# Side-chain substitutions in a minibinder against a MerR-type domain

The target is an HTH merR-type domain-containing protein from Planctomycetota, possibly a single domain of it.

Target sequence: MRSKPIPSLLTPGRIADQLGVPLPRVLYILSTRPHIRPSARAGCLRLFNNEAVARIRHELNAIDARKGVPHEEQ

Starting minibinder sequence: DNFAEEYSEEYAREYRQNLINLFEDILRLERRAMSESIQRGFRRIVELAKEGKSIEELREELRRLRERIRREGRGLSKDHRRVFLEAIEVRLQ

In silico complex, binder last:
């Protein structure tokens, strides 16, 4: 409550490090969820803001939850 | 006062680390797309952050780099100019 997140822009590699996941998982989300876009890009550089990182985390959590649930219903 | 200084220092450490991470990535990935002058600007800010300079000192250097990039706009692609300025502006807010 007392501290605010420092505004930041992250490359996909830094996102993977921050979320504690392998980079290919982040790249999979970015390639399959077109609504998660970089705030800015040039050349090989793609920069994502904190909201994009939170969306990536949410998508990864959703994938993990589906893997942990037997396929018996919706 | 001492409490405020301790809180400020923890915030400053995180600020500096996030700045180091971002600017090192910019240099690693796009060094060839920027002039030597702009490269030196990014490197100076990383150096000052690694030396533990205050947020105020870092913001002053960020403003100098911002102006340098604005003045060099013709020698820098539109996309690189935009992304470099955005990286700086996020730290000045």
């Amino acid at each position: 409550m007392r501290s605010k997140p420092i505004p930041s822009l992250l490359t996909p590699g830094r996102i993977a490090d921050q979320l504690g996941v392998p980079l290919p998982r982040v790249l999979y989300i970015l390639s399959t969820r077109p609504h998660i876009r970089p705030s800015a890009r040039a050349g090989c550089l793609r920069l994502f803001n904190n909201e994009a990182v939170a969306r990536i985390r949410h998508e990864l959590n959703a994938i993990d939850a589906r893997k942990g649930v037997p396929h018996e219903e919706q | 006062d001492n409490f405020a200084e301790e809180y400020s220092e923890e915030y400053a450490r995180e600020y500096r680390q996030n700045l180091i991470n971002l600017f090192e990535d910019i240099l690693r990935l796009e060094r060839r797309a920027m002039s030597e002058s702009i490269q030196r600007g990014f490197r100076r800010i990383v150096e000052l952050a690694k030396e533990g300079k205050s947020i105020e000192e870092l913001r002053e250097e960020l403003r100098r780099l911002r102006e340098r990039i604005r003045r060099e706009g013709r020698g820098l692609s539109k996309d690189h100019r935009r992304v470099f300025l955005e990286a700086i502006e996020v730290r000045l807010q």

All structures and effects on binding described here are computed, and none is measured.

## Helices 1 and 4 near the target's Ala42 and Leu45

Against the template, meaning the best design so far, E30H is predicted to leave a far poorer binder. Glu30, in the binder's helix 1, rests against the target's Gly43 and Leu45 and hydrogen-bonds to the backbone of Cys44 and Leu45. The histidine mutant cannot be placed reliably on the target. A carboxylate is well suited to accepting hydrogen bonds from loop amides, and an imidazole is probably a poor replacement.

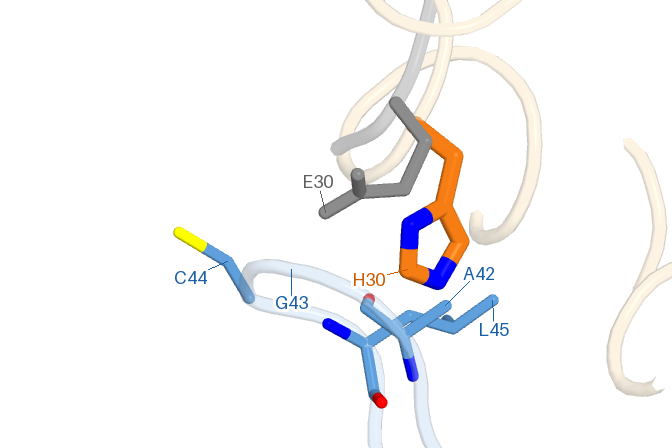
E30H, laid onto the template's pose near target Ala42, Gly43, Cys44 and Leu45, with the old side chain gray, the new one orange and target residues blue. In every panel, a dashed line is a polar contact in that particular model; the description keeps to bonds found in a majority of the models.

Following H80E in helix 4, the binder is expected to bind more weakly. Glutamate touches the target's Ala42 as histidine does, and the binder's Glu86 reaches target Ala40. However, Glu30 loses Gly43 and its hydrogen bonds to the loop backbone. The added negative charge may disturb that nearby anchor.

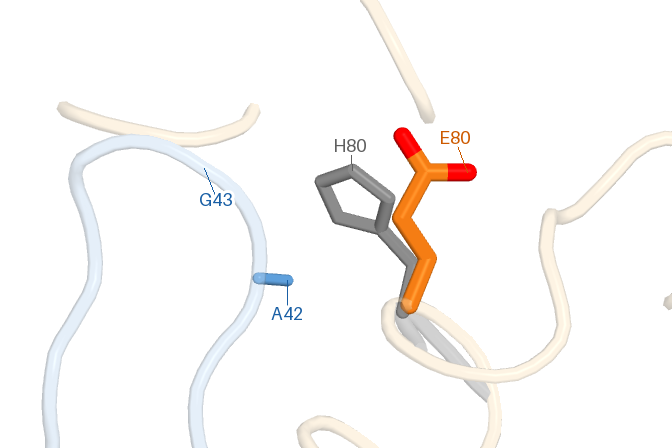
H80E beside target Ala42 and Gly43.

A87I, also in helix 4, yields a binder predicted to grip about as firmly as the template. Alanine only grazes the target's Leu9 and Leu47, whereas isoleucine presses against Leu47. The binder's Leu22 meanwhile loses Leu47, and other contacts come and go, so the added bulk seems merely to redistribute the packing. The template keeps Ala87.

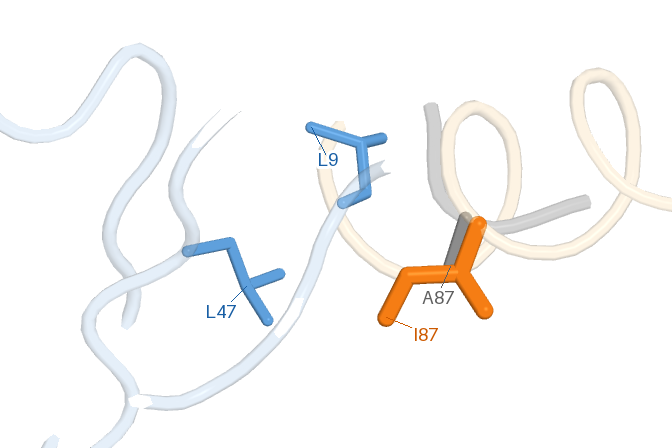
A87I beside target Leu9 and Leu47.

Relative to the template, V83A is predicted to give a better binder. Val83 of helix 4 lies against the target's Ala40, Arg41, Ala42, Leu45 and Leu47, a surface that alanine only brushes. The binder's Tyr15 gains a contact with target Pro7, Arg91 exchanges its hydrogen bond to Pro7 for packing, and Leu22 loses Leu47. The smaller side chain may let the helix settle more comfortably, although the contacts do not establish this. The mutant becomes the template.

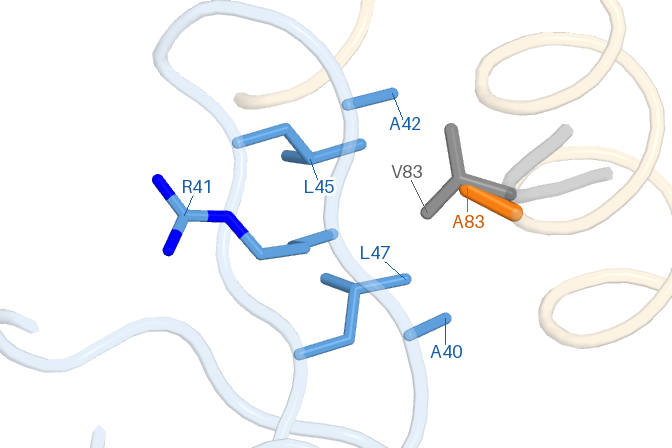
V83A among target Ala40, Arg41, Ala42, Leu45 and Leu47.

After E30D, modelled binding is much weaker, and no dependable pose emerges. Aspartate retains the charge of the binder's Glu30 but is one methylene shorter. It probably cannot reach the backbone of the target's Cys44 and Leu45, suggesting that length matters as well as charge.

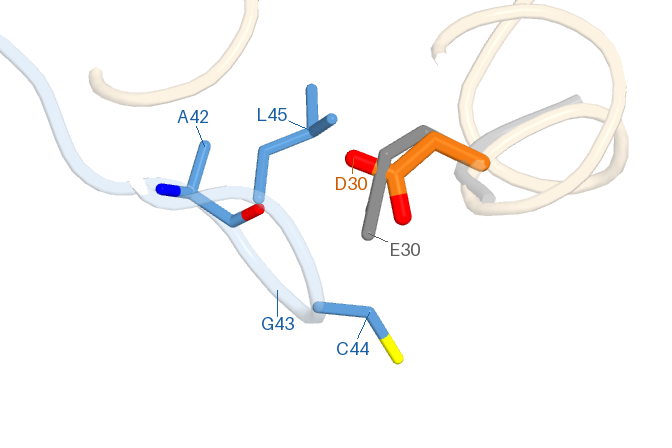
E30D beside target Ala42, Gly43, Cys44 and Leu45.

## The target's N-terminal loop and its Ser39–Leu45 stretch

Y15R in helix 1 produces a binder computed to hold the target far less firmly than the template. The binder's Tyr15 lies against target Pro7, a common pairing of an aromatic ring with proline. The arginine mutant has no convincing placement, so a flexible, charged chain apparently cannot stand in for tyrosine.

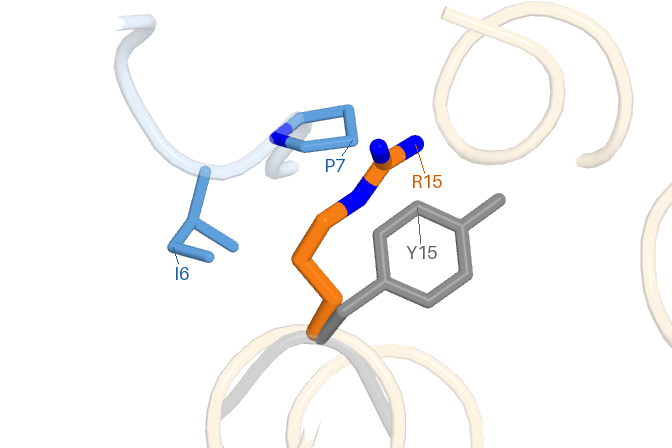
Y15R, laid onto the template's pose near target Ile6 and Pro7.

Against the template, Y15F is predicted to make a far poorer binder. The pose shifts, Phe15 finds no lasting contact with the target, and the binder's Glu86 parts from target Ser39. Since phenylalanine preserves the ring, the hydroxyl seems to matter, although no hydrogen bond from Tyr15 to the target is evident to explain why.

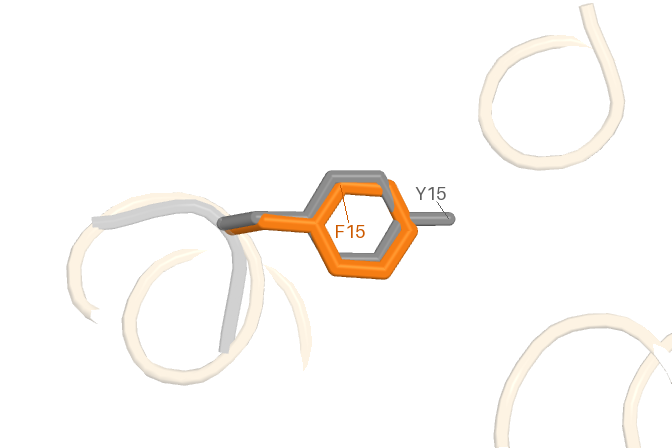
Y15F, with the template laid onto the new pose and no target residue near enough to draw.

Following V90T in helix 4, the binder is expected to bind about as strongly as before. Valine contacts the target's Leu9, while the similarly shaped threonine contacts Pro7 as well. The binder's Tyr15 moves from Pro7 to Ile6 amid other small rearrangements. This position appears to tolerate a hydroxyl without profiting from it, and Val90 stays.

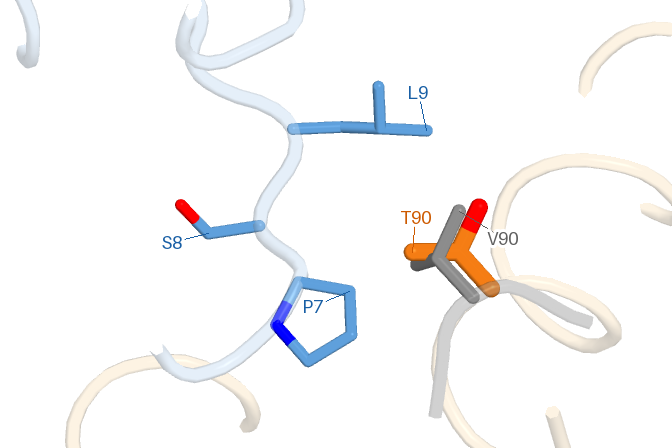
V90T beside target Pro7, Ser8 and Leu9.

E30P yields a binder with a looser predicted grip than the template. Proline makes no persistent target contact and lacks the carboxylate that engages the Cys44–Leu45 backbone; it may also distort helix 1. In helix 4, Asp79 loses target Ala42 and Val90 loses Leu9. Why the penalty is milder than with histidine or aspartate is unclear.

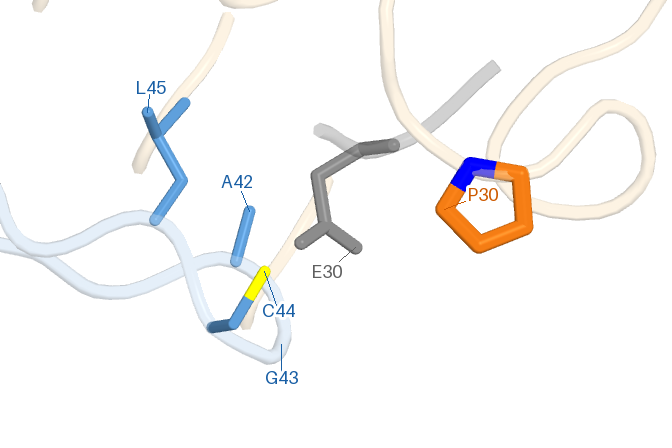
E30P beside target Ala42, Gly43, Cys44 and Leu45.

Compared with the template, Y11L is predicted to leave a much poorer binder. Tyr11 of helix 1 lies against Lys4 and Ile6 in the target's N-terminal loop, and the leucine mutant settles into no trustworthy pose. Leucine may fit this stretch badly, but the lost contacts alone need not account for so large an effect.

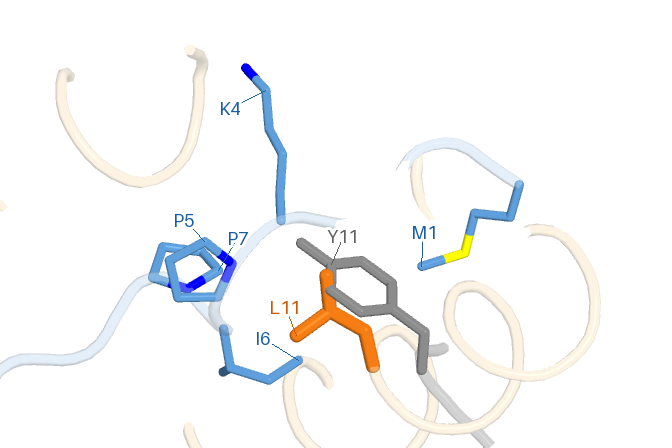
Y11L, laid onto the template's pose near target Met1, Lys4, Pro5, Ile6 and Pro7.

With H80A, computed binding becomes far weaker. Alanine scarcely reaches the target's Ala42, and the binder's Leu29 also loses target Leu45. Taken with H80E, this suggests that position 80 needs enough bulk to cover Ala42, supplied better by histidine than by an acid.

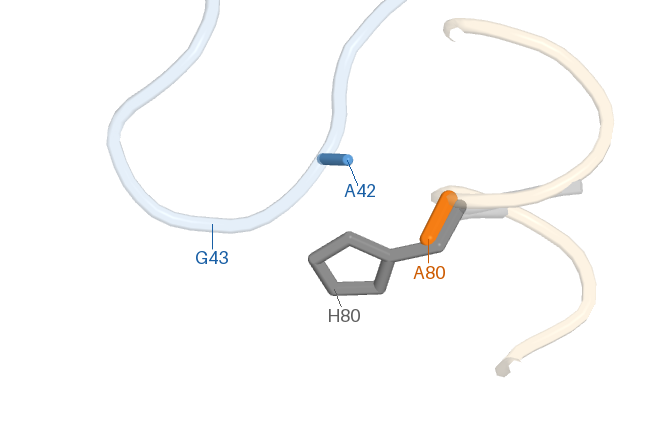
H80A beside target Ala42 and Gly43.

E86I in helix 4 gives a binder predicted to grip more firmly than the template. Glutamate touches the target's Leu9 and hydrogen-bonds to Ser39, whereas isoleucine rests on Ala40. The binder's Leu22 now meets Leu9 and Leu47, and Arg91 recovers its hydrogen bond to the Pro7 backbone, although it and Tyr15 cease to pack against Pro7. A nonpolar group beside this largely hydrophobic patch plausibly outweighs the lost bond to Ser39. The template now carries V83A and E86I.

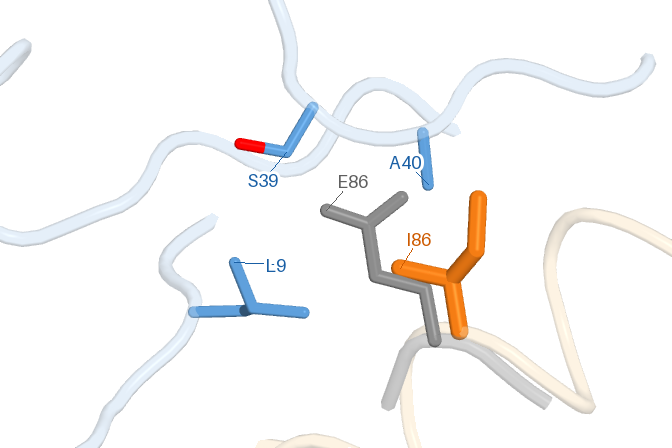
E86I beside target Leu9, Ser39 and Ala40.

## Helix 1 along the target's Ile6–Arg14 segment

Against this template, D25H is predicted to leave a far poorer binder. The binder's Asp25 hydrogen-bonds to target Thr11 and forms a salt bridge with Arg14, lying close against both. With histidine the pose becomes uncertain, probably because a bulkier, largely neutral ring cannot reproduce the charge pairing.

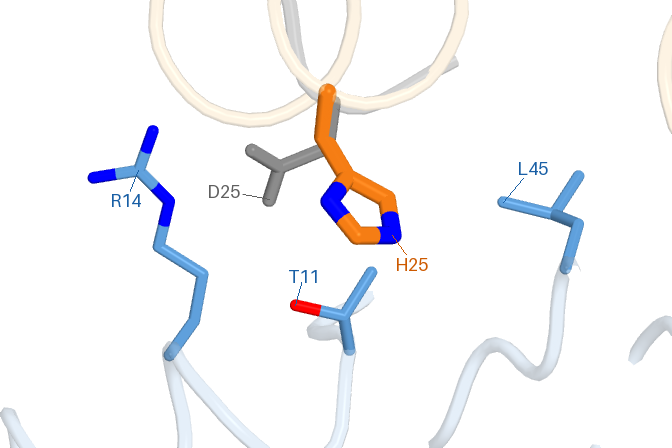
D25H, laid onto the template's pose near target Thr11, Arg14 and Leu45.

Following L22K, the binder is expected to bind much more weakly. Its Leu22 sits against the target's Leu9 and Leu47, and no reliable complex is obtained with lysine. Burying a charge among these leucines is likely to be costly.

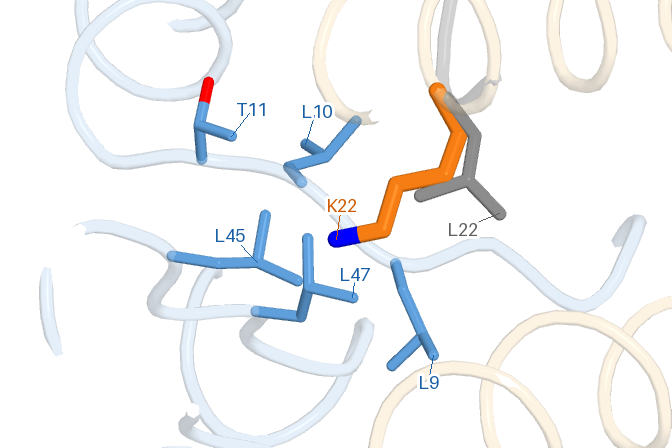
L22K, laid onto the template's pose near target Leu9, Leu10, Thr11, Leu45 and Leu47.

Y11I yields a binder modelled to grip about as firmly as the template. Here the binder's Tyr11 contacts target Ile6, which isoleucine hardly touches. The ring is therefore dispensable in this setting, despite the result for Y11L. The two mutants differ in both side-chain shape and template, and their contacts do not resolve the discrepancy. Tyr11 is retained.

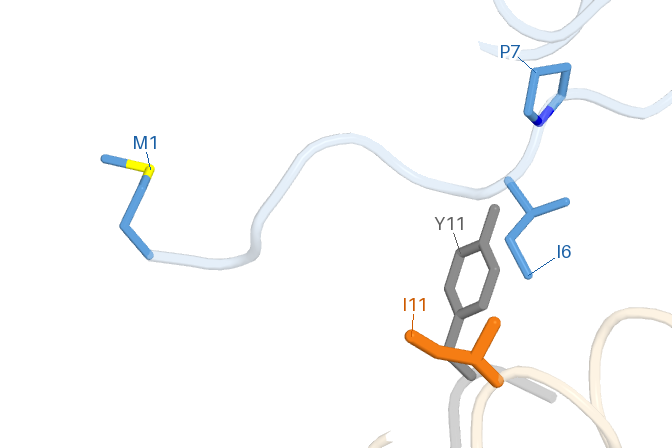
Y11I beside target Met1, Ile6 and Pro7.

Relative to the template, E14V is predicted to leave binding essentially unchanged. Glutamate and valine both lie against the target's Ile6, so this contact seems to rely on aliphatic carbon rather than charge. The template keeps Glu14.

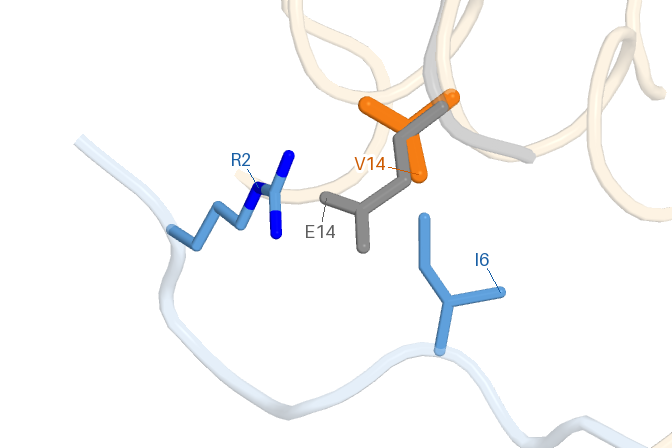
E14V beside target Arg2 and Ile6.

## The flanks at the target's Pro7 and Cys44

After R91N, near the end of helix 4, the binder is expected to bind more strongly. Arginine hydrogen-bonds to the backbone of target Pro7, which asparagine only skims. The gains appear in helix 1, where Tyr11 packs against target Pro5 and hydrogen-bonds to its backbone, and Tyr15 returns to Pro7. Removing the long, charged side chain may free the loop to lie along these tyrosines. R91N joins the template.

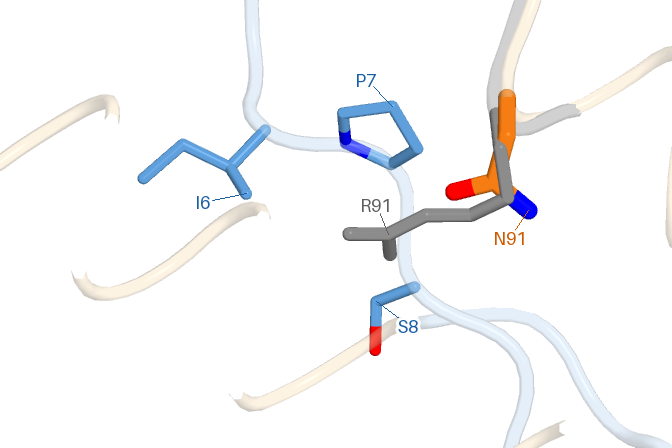
R91N beside target Ile6, Pro7 and Ser8.

E30W produces a binder predicted to hold the target far less firmly than the template. Tryptophan hydrogen-bonds to the backbone of target Ala42 and contacts Ala42, Leu45 and Leu47. It gives up glutamate's bonds to the Cys44–Leu45 backbone, however, and the binder's Ile26 loses Leu45. The new packing apparently cannot replace a well-placed carboxylate.

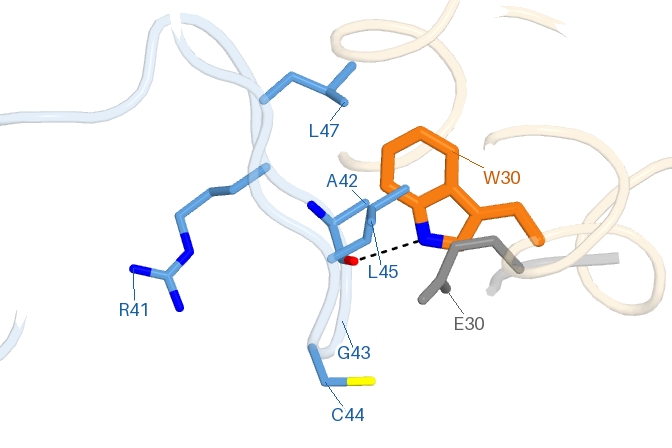
E30W among target Arg41, Ala42, Gly43, Cys44, Leu45 and Leu47.

## What the target asks of a binder

The best design combines V83A, E86I and R91N. It has a confidently modelled interface and is predicted to bind far better than the starting design.

Final sequence: DNFAEEYSEEYAREYRQNLINLFEDILRLERRAMSESIQRGFRRIVELAKEGKSIEELREELRRLRERIRREGRGLSKDHRRAFLIAIEVNLQ

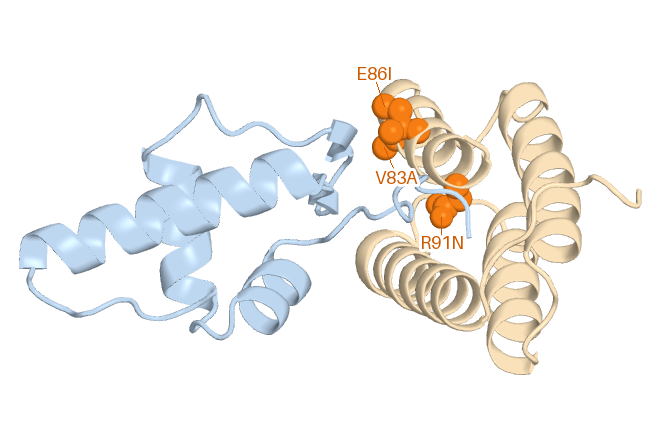
The final complex, with the target pale blue, the binder pale orange and side chains that differ from the start as orange spheres.

The predictions favor polar anchors on helix 1: Glu30, long enough to reach the target's Cys44–Leu45 backbone, and Asp25, paired with target Thr11 and Arg14. They also favor a hydrophobic Leu22 against Leu9 and Leu47, and tyrosine specifically at position 15, beside Pro7. Ile26 and Leu29 cover Leu45, and Asn18 hydrogen-bonds to the Pro7 backbone, but these binder positions remain untested.

On helix 4, the models prefer histidine at 80 over the target's Ala42, a small residue at 83, a nonpolar one at 86 against Ala40, and a shorter, neutral one at 91. Binder positions 14, 87 and 90 tolerate the substitutions tried, while position 11 responds inconsistently and is most safely left as tyrosine.

The predictions argue against replacing either acidic anchor, putting a charge at 22, removing the Tyr15 hydroxyl, or making position 80 small or acidic. Added contact is not in itself a benefit, since V83A and R91N each give up direct interactions and still improve predicted binding.